# Mutating a nanobody against a haloarchaeal oxidoreductase

The target is a PPOX class F420-dependent oxidoreductase from Halobacteria, possibly one domain of it.

Target sequence: MASIPVEFQDLFERGAPVQLATVLPDGMPHVTPVFAEYDGEHVLFNTMRGRRKERNIRNNPNVGVSVTDPDDPYRYLSISGEVVGVTEDGAVEHVHHIARKFMDVPEYPNLDDEPNPRVVVRIRPVQVRAIDEPERSD

Starting nanobody (both chains are numbered sequentially): QVKLEESGGGLVQAGGSLRLSCAASGSVSSIRTLGWFRQAPGKEREFVADIEWISGNTYYADSVKGRFTIYRDNYKNTVYLQMNSLKPEDTAVYYCNAELRMPLLDYWGQGTQVTVSS

Co-folded model of the target and the binder:
């Protein structure tokens, strides 16, 4: 199990979305922004069952995550990961937590209108590349 | 916020056709993807088709490929689902869904019933 270096874990606390790559049924990558967190073991995000990224990970649990410093485009994480959990338990509390953190609202506003359950997706990092500004020779 | 209004559902014989419409209003500039899901009694709501708002790229569930076509009106904030060669298995409530540019948020219509009789 790979871990994210401590000096790059701040990148999950910057309030910006990360880029999530999932695999379409034909093998093509599909890349979309998500609000993600790192709990010291897994990268976590919240989605609704039936959304494209959730359908993709059901077929193929291999994912990529790119986390770029919003203030420095040369400082980023590149993560190859595997989805190891998709759980409904705690997902409503989790989506409210995500809404508070990333959307600055006290609760996620659309739950009553959503027809399918929320899930927490847990990604185990398999390879972690932590990149900081390339050195310039002058 | 985005409001979605579906129309075009109804009762049709197997082998027939229907066209569904979904009109989007409100903050429509925030829409990234507009499309259709369906839900049969006792089943989870499943993906049918969608179209990316800017690019026009489309994607279909395998069960409807070749029979259903999603397209947008270039003039309006409306998408259509042309459903041909309908089967009894296509009987469901069809829901319009808007996925927004902001992660996490989407909006849903109230649904329109499609019933395909043998």
């Amino acid at each position: 199990m790979a871990s994210i270096p401590v000096e790059f874990q701040d990148l999950f606390e910057r309030g910006a979305p990360v880029q999530l790559a999932t695999v379409l049924p034909d093998g093509m990558p599909h890349v979309t922004p998500v609000f993600a967190e790192y709990d010291g073991e897994h990268v976590l995000f919240n989605t609704m069952r039936g959304r494209r990224k959730e359908r993709n990970i059901r077929n193929n649990p291999n994912v990529g995550v790119s986390v770029t410093d919003p203030d420095d485009p040369y400082r980023y994480l590149s993560i190859s990961g595997e989805v190891v959990g998709v759980t409904e338990d705690g997902a409503v509390e989790h989506v409210h937590h995500i809404a508070r953190k990333f959307m600055d609202v006290p609760e996620y506003p659309n739950l009553d209108d959503e027809p399918n359950p929320r899930v927490v997706v847990r990604i185990r990092p398999v390879q972690v590349r932590a990149i900081d500004e390339p050195e310039r020779s002058d | 916020q985005v409001k979605l209004e579906e129309s075009g559902g109804g009762l049709v014989q197997a082998g027939g056709s229907l066209r569904l419409s979904c009109a989007a209003s409100g903050s429509v500039s925030s829409i990234r993807t507009l499309g259709w899901f369906r839900q049969a009694p006792g089943k989870e709501r499943e993906f049918v088709a969608d179209i990316e708002w800017i690019s026009g790229n489309t994607y279909y569930a395998d069960s409807v490929k070749g029979r259903f076509t999603i397209y947008r009106d270039n003039y309006k904030n409306t998408v259509y689902l042309q459903m041909n060669s309908l089967k009894p298995e296509d009987t469901a409530v069809y829901y319009c869904n808007a996925e927004l540019r902001m992660p996490l948020l989407d909006y849903w219509g109230q649904g329109t019933q499609v019933t395909v009789s043998s």

All structures and outcomes here come from computation, not from experiment.

## Trial 1: D50T+Y59F+P103L

In the nanobody's CDR2, Asp50 forms a salt bridge with target Arg52, and Tyr59 packs against that same arginine. Pro103, in CDR3, rests on target Pro17, Pro33, Val34 and Phe35.

The combination is predicted to be very harmful, leaving no reliable binding pose. Losing both a charge pair and proline's rigidity could be responsible, but the mutations cannot be judged separately.

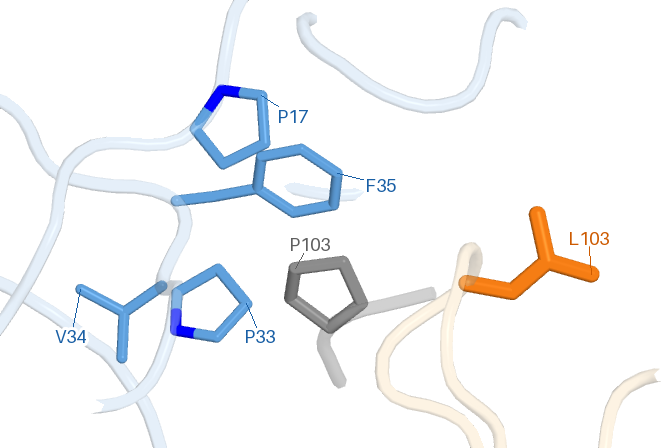
P103L, overlaid on the earlier pose, beside target Pro17, Pro33, Val34 and Phe35, with the old side chain gray, the new one orange and target residues blue. Only one of the repeated predictions is pictured each time, with dashes for its possible hydrogen bonds; the text goes by what most predictions agree on, which may be fewer bonds.

## Trial 2: P103V+D106S

Nanobody Pro103 sits on the hydrophobic patch around target Phe35. Asp106, also in CDR3, pairs with target Arg51 and makes a backbone hydrogen bond to Asn110.

These mutations are predicted to be severely harmful, and the complex cannot be placed with confidence. Valine is hydrophobic but lacks the ring that may shape the loop, while serine gives up a charge.

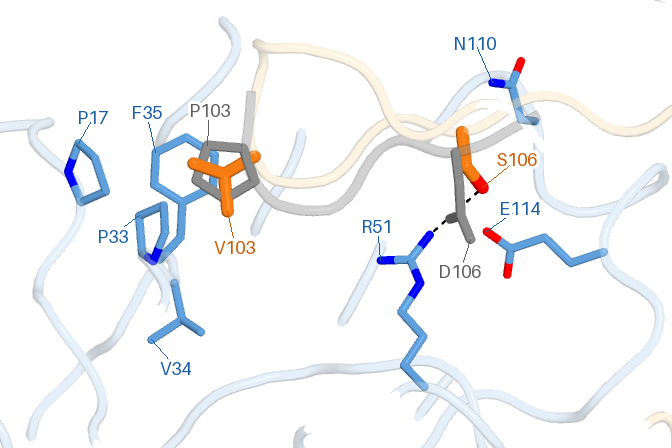
P103V+D106S near target Pro33, Phe35, Arg51 and Asn110.

## Trial 3: Y59R+D106T

Nanobody Tyr59 lies against target Arg52, and Asp106 balances the charge of target Arg51.

Again the change is predicted to be very harmful, with no dependable pose. Both mutations make the nanobody more positive, which probably suits this arginine-rich loop poorly.

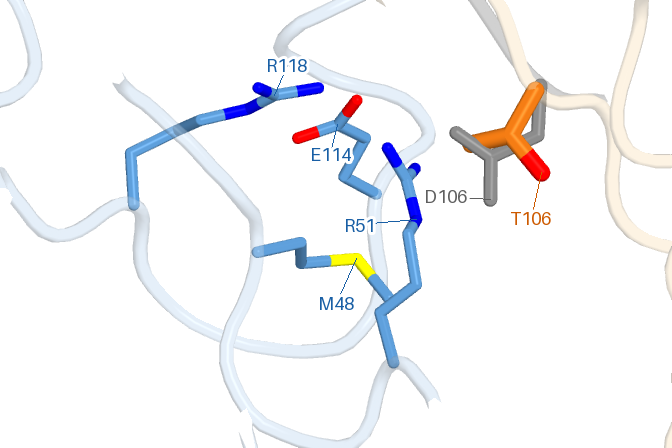
D106T with target Met48, Arg51, Glu114 and Arg118.

## Trial 4: R101W+L105Y

Within CDR3, Arg101 has no lasting target contact, while Leu105 packs against target Met103, Tyr108 and Pro109.

The pair is predicted to be very helpful and becomes the best design so far. Trp101 only grazes target Val31 and Pro33, and Tyr105 lies against target Tyr108 and Asn110. Elsewhere, nanobody Arg32 gains a hydrogen bond to target His30, and Glu44 and Tyr59 gain packing, though positions 102 and 104 lose some. Shedding a positive charge near a basic surface may matter as much as adding rings, but neither mutation is tested alone.

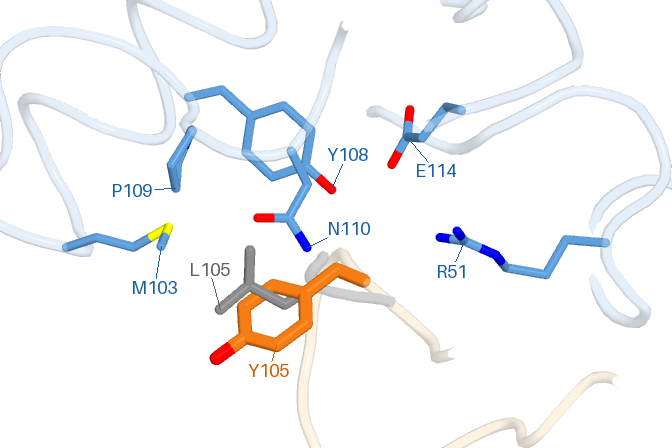
L105Y with target Met103, Tyr108, Pro109 and Asn110.

## Trial 5: E99D+L104H

CDR3's Glu99 hydrogen-bonds to target His30. Its neighbor in the loop, Leu104, nestles among target Phe35, Ile98, Met103 and Tyr108, with backbone hydrogen bonds to Arg51 and Arg118.

Together the mutations are predicted to be strongly harmful. Asp99 holds no stable contact, and His104 merely brushes target Phe35 and Tyr108. Aspartate may be too short, and histidine too polar for a largely hydrophobic pocket.

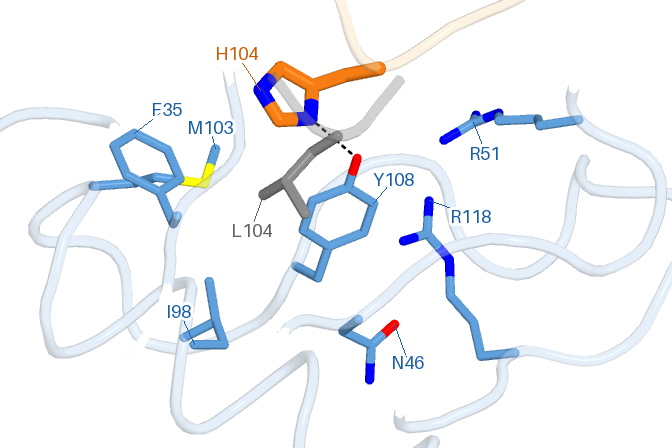
L104H among target Phe35, Ile98, Met103 and Tyr108.

## Trial 6: M102I+Y105L+D106S

In CDR3, Met102 lightly touches target Pro33, Tyr105 packs on target Tyr108 and Asn110, and Asp106 pairs with target Arg51.

This set is predicted to be harmful. Ile102 finds no regular partner, Leu105 contacts target Met103 and Asn110, and Ser106 only skims Arg51 and Asn110. Nanobody Arg32 also loses its hydrogen bond. Several small losses may add up, with no single cause evident.

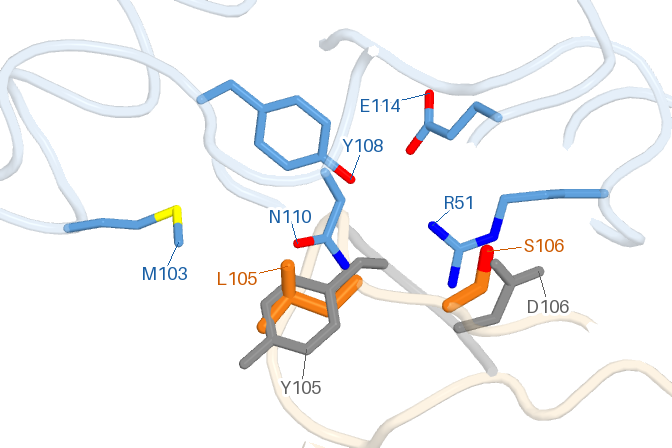
Y105L+D106S near target Arg51, Met103, Tyr108 and Asn110.

## Trial 7: M102H

Nanobody Met102 has just a glancing contact with target Pro33.

Histidine is predicted to be helpful and joins R101W+L105Y in the best design so far. It touches target Pro33 and Phe35 only lightly. Meanwhile, nanobody Glu99 gains a hydrogen bond to the backbone of target Arg52, Tyr105 reaches target Pro109, and Leu104 leaves target Ile98. The benefit may come from how the whole loop settles, since histidine's own contacts explain little.

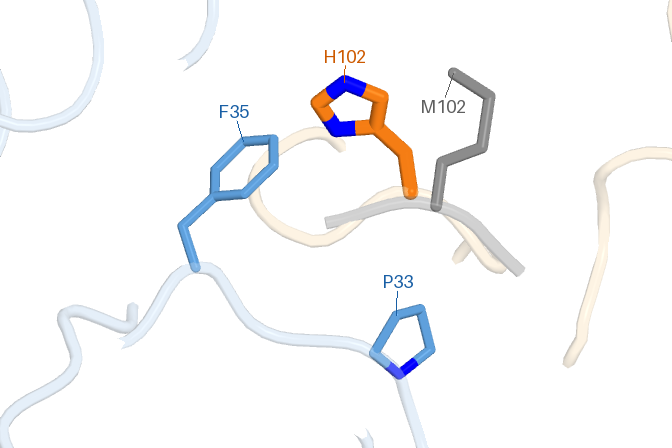
M102H beside target Pro33 and Phe35.

## Trial 8: D50Y+Y59I+L104K

Nanobody Asp50 now bridges target Arg52 and Arg55, and Tyr59 packs on target Leu24 and Arg52. Leu104 occupies the pocket lined by target Phe35, Val95 and Tyr108.

No credible pose emerges from this trio, which is predicted to be very harmful. It removes two salt bridges and an aromatic ring, and puts a positive charge into a greasy site near target Arg118. Any of these could be costly.

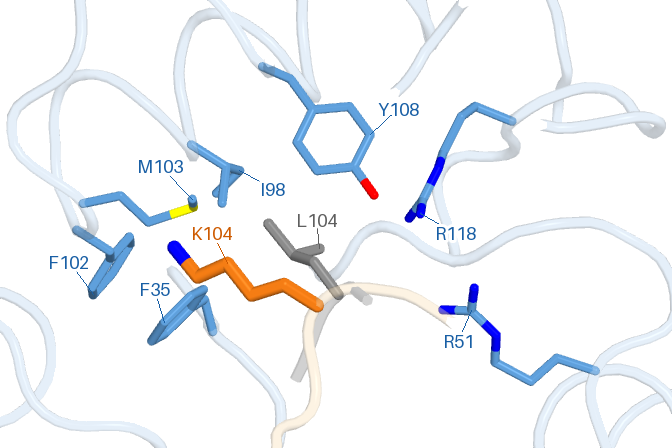
L104K, overlaid on the earlier pose, with target Phe35, Ile98, Tyr108 and Arg118.

## Trial 9: L104I

The side chain of nanobody Leu104 contacts target Phe35, Val95 and Tyr108, while backbone hydrogen bonds link it to Arg51, Tyr108 and Arg118.

Even this conservative mutation is predicted to be harmful. Isoleucine keeps the packing partners and adds Arg118, but loses the hydrogen bond to Tyr108. Two contacts that came with His102, those to the target's Arg52 backbone and Pro109, also disappear. Branching next to the backbone probably shifts the loop, suggesting that shape matters here as well as hydrophobicity.

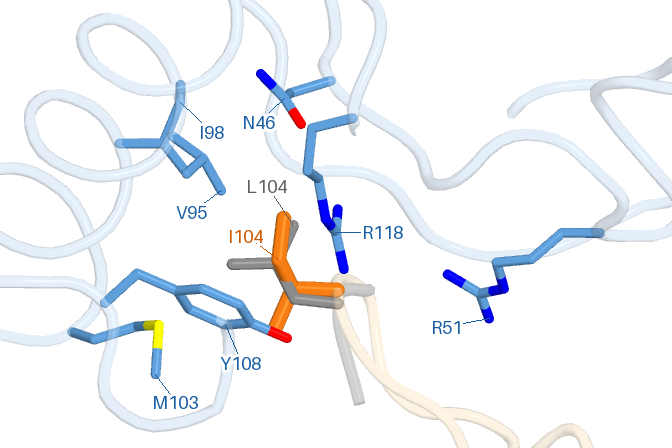
L104I among target Val95, Ile98, Tyr108 and Arg118.

## Trial 10: Y59R

The ring of nanobody Tyr59 lies against target Leu24 and Arg52.

On its own, arginine is predicted to be very harmful. It makes a salt bridge with target Asp26, but also brings its charge close to target Arg52, and nanobody Asp50 loses its bridge to Arg55. Repulsion and disturbed neighbors seem to outweigh the new ion pair.

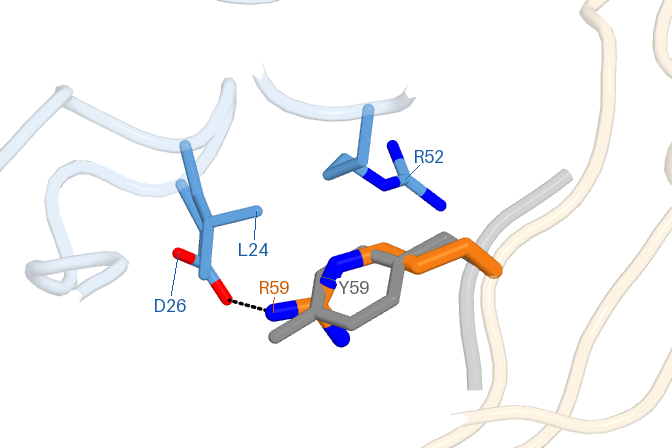
Y59R with target Leu24, Asp26 and Arg52.

## Trial 11: T33A+L34V+D106S

Neither Thr33 nor Leu34, both in CDR1, contacts the target consistently. Nanobody Asp106 pairs with target Arg51 but also sits near the like-charged target Glu114.

The three are predicted to be helpful, and all carry forward in the best design so far. Ala33 and Val34 remain out of contact, and Ser106 grazes target Met48, Arg51 and Asn110. Nanobody Glu99 takes over the salt bridge to Arg51, while Arg32 moves against target Arg52 despite their matching charges.

Serine may relieve repulsion from Glu114, or the smaller CDR1 residues may let the loops adjust. D106S also appeared in two harmful combinations, so its effect may depend on its company.

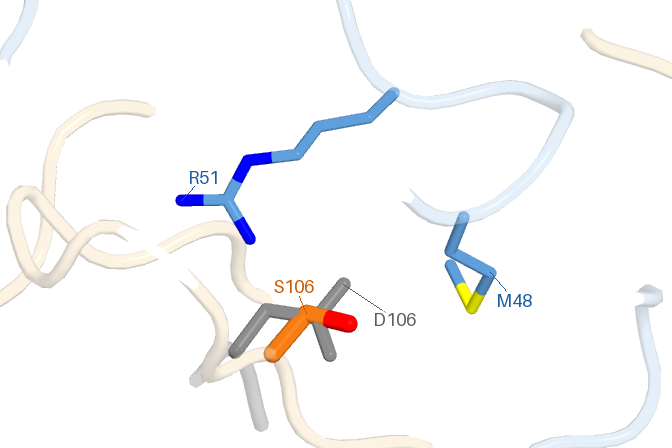
D106S beside target Met48 and Arg51.

## Trial 12: D50Y+P103V

Nanobody Asp50 holds target Arg52 and Arg55, and Pro103 covers target Pro33, Val34 and Phe35.

This pairing is predicted to be severely harmful and yields no trustworthy pose. Tyrosine cannot replace the negative charge, and valine cannot restrain the backbone as proline does. Which loss matters more is unresolved.

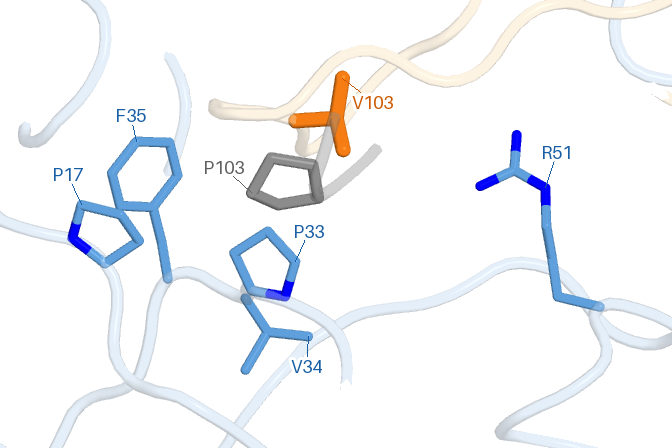
P103V with target Pro17, Pro33, Val34 and Phe35.

## Trial 13: S30E+Y105L

Ser30, in CDR1, has no persistent target contact. Nanobody Tyr105 packs against target Met103, Tyr108, Pro109 and Asn110, with a backbone hydrogen bond to Arg51.

The mutations are predicted to be harmless, but offer no gain and are not kept. Glu30 stays clear of the target, while Leu105 retains the hydrogen bond and the packing on Tyr108 and Asn110. Leucine therefore seems adequate here, hinting that Trp101 contributed much of the gain in trial 4.

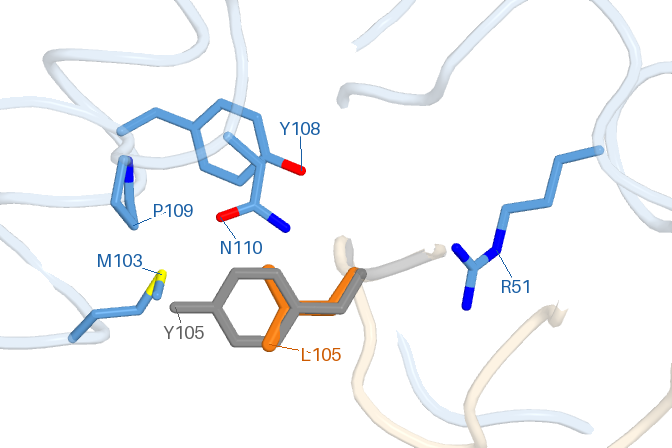
Y105L with target Arg51, Met103, Tyr108, Pro109 and Asn110.

## Trial 14: E99Y+L104Y

Nanobody Glu99 forms a salt bridge with target Arg51 and a hydrogen bond to the Arg52 backbone. Leu104 fills the pocket by target Phe35, Val95 and Tyr108.

Two tyrosines are predicted to be very harmful, and the pose becomes uncertain. One removes the charge that partners Arg51, and the other may be too bulky for the pocket.

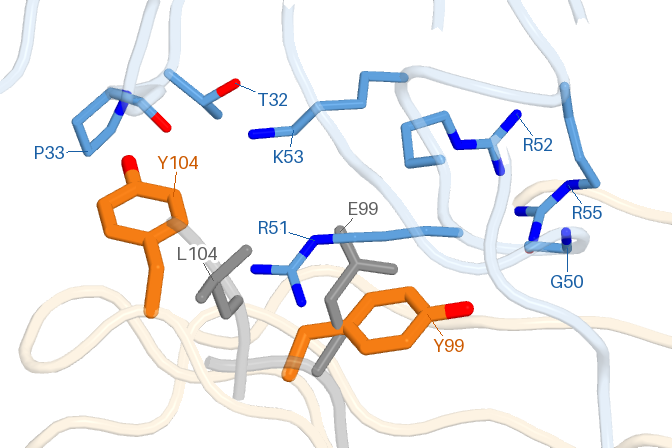
E99Y+L104Y, overlaid on the earlier pose, with target Gly50, Arg51, Arg52 and Arg55.

## Trial 15: Y59F

Nanobody Tyr59 packs against target Leu24, Pro25 and Arg52.

Removing its hydroxyl is predicted to be harmless, with no real change, so tyrosine stays. Phenylalanine keeps all three contacts, although framework Glu44 loses a salt bridge to target Arg49. The ring appears to do the work, which suggests that the other mutations caused the damage in trial 1.

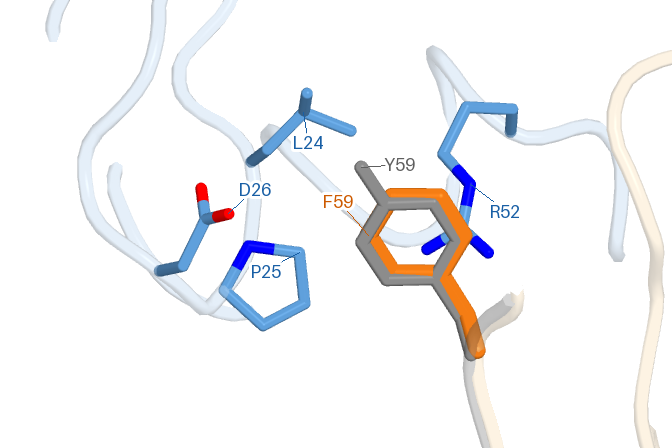
Y59F with target Leu24, Pro25, Asp26 and Arg52.

## Trial 16: D50E+Y59R+Y107W

Nanobody Asp50 pairs with target Arg52 and Arg55, and Tyr59 rests on target Leu24, Pro25 and Arg52. Tyr107, in CDR3, just reaches target Asn110.

Overall, the change is predicted to be harmful. Glu50 preserves both salt bridges and Trp107 packs on Asn110, but Arg59 keeps only the Leu24 packing and again brings like charge near Arg52. Framework Glu44 also loses contacts. Given trial 10, Arg59 is the likeliest cause.

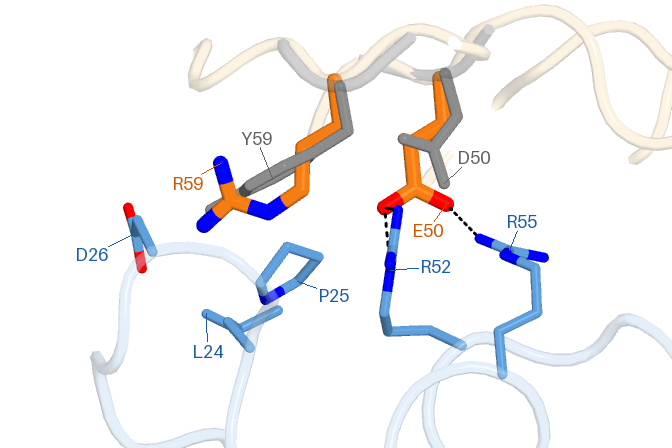
D50E+Y59R near target Leu24, Pro25, Arg52 and Arg55.

## Trial 17: L100E+P103W+Y105Q

In CDR3, Leu100 and Tyr105 each make a backbone hydrogen bond to target Arg51. Tyr105 also packs around target Tyr108, and Pro103 sits on target Pro33, Val34 and Phe35.

These mutations are predicted to be very harmful, with no convincing pose. Swapping proline for a bulky ring while making two other residues more polar may disrupt the loop's fit.

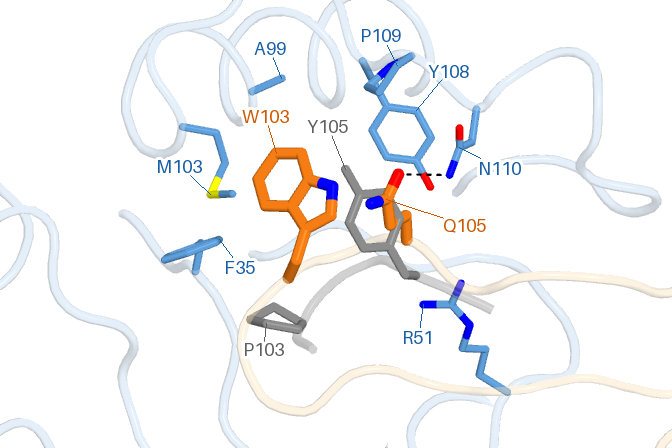
P103W+Y105Q near target Phe35, Met103, Tyr108 and Pro109.

## The final design and what this target wants

The overall best comes from trial 11. It carries T33A+L34V+R101W+M102H+L105Y+D106S, has a confidently modelled interface, and is predicted to be a large improvement on the start.

Final sequence: QVKLEESGGGLVQAGGSLRLSCAASGSVSSIRAVGWFRQAPGKEREFVADIEWISGNTYYADSVKGRFTIYRDNYKNTVYLQMNSLKPEDTAVYYCNAELWHPLYSYWGQGTQVTVSS

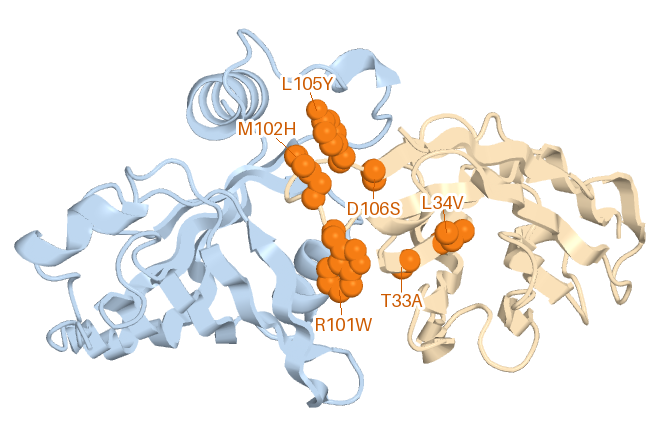
The final complex, with the target pale blue, the nanobody pale orange and the side chains that differ from the start as orange spheres.

The predictions favor acidic nanobody residues facing the target's arginine cluster: Asp50 for Arg52 and Arg55, and Glu99 for Arg51. Position 59 suits an uncharged aromatic ring, either tyrosine or phenylalanine. Framework Phe37, Glu44, Arg45, Phe47 and Trp108 add contacts but were never varied.

In CDR3, the predictions favor Pro103 on the target's Pro33 to Phe35 patch and Leu104 in the neighboring hydrophobic pocket, with the loop's backbone hydrogen-bonded to target Arg51. His102 helps, Trp101 probably does, and position 105 appears to accept tyrosine or leucine. Position 106 can do without its charge when Glu99 pairs with Arg51.

The changes to avoid are added positive charge near target Arg52 and replacement of nanobody Leu104, even by isoleucine. Replacing Pro103 or removing the charge at position 50 or 99 also looks risky, although those changes were only tried alongside others.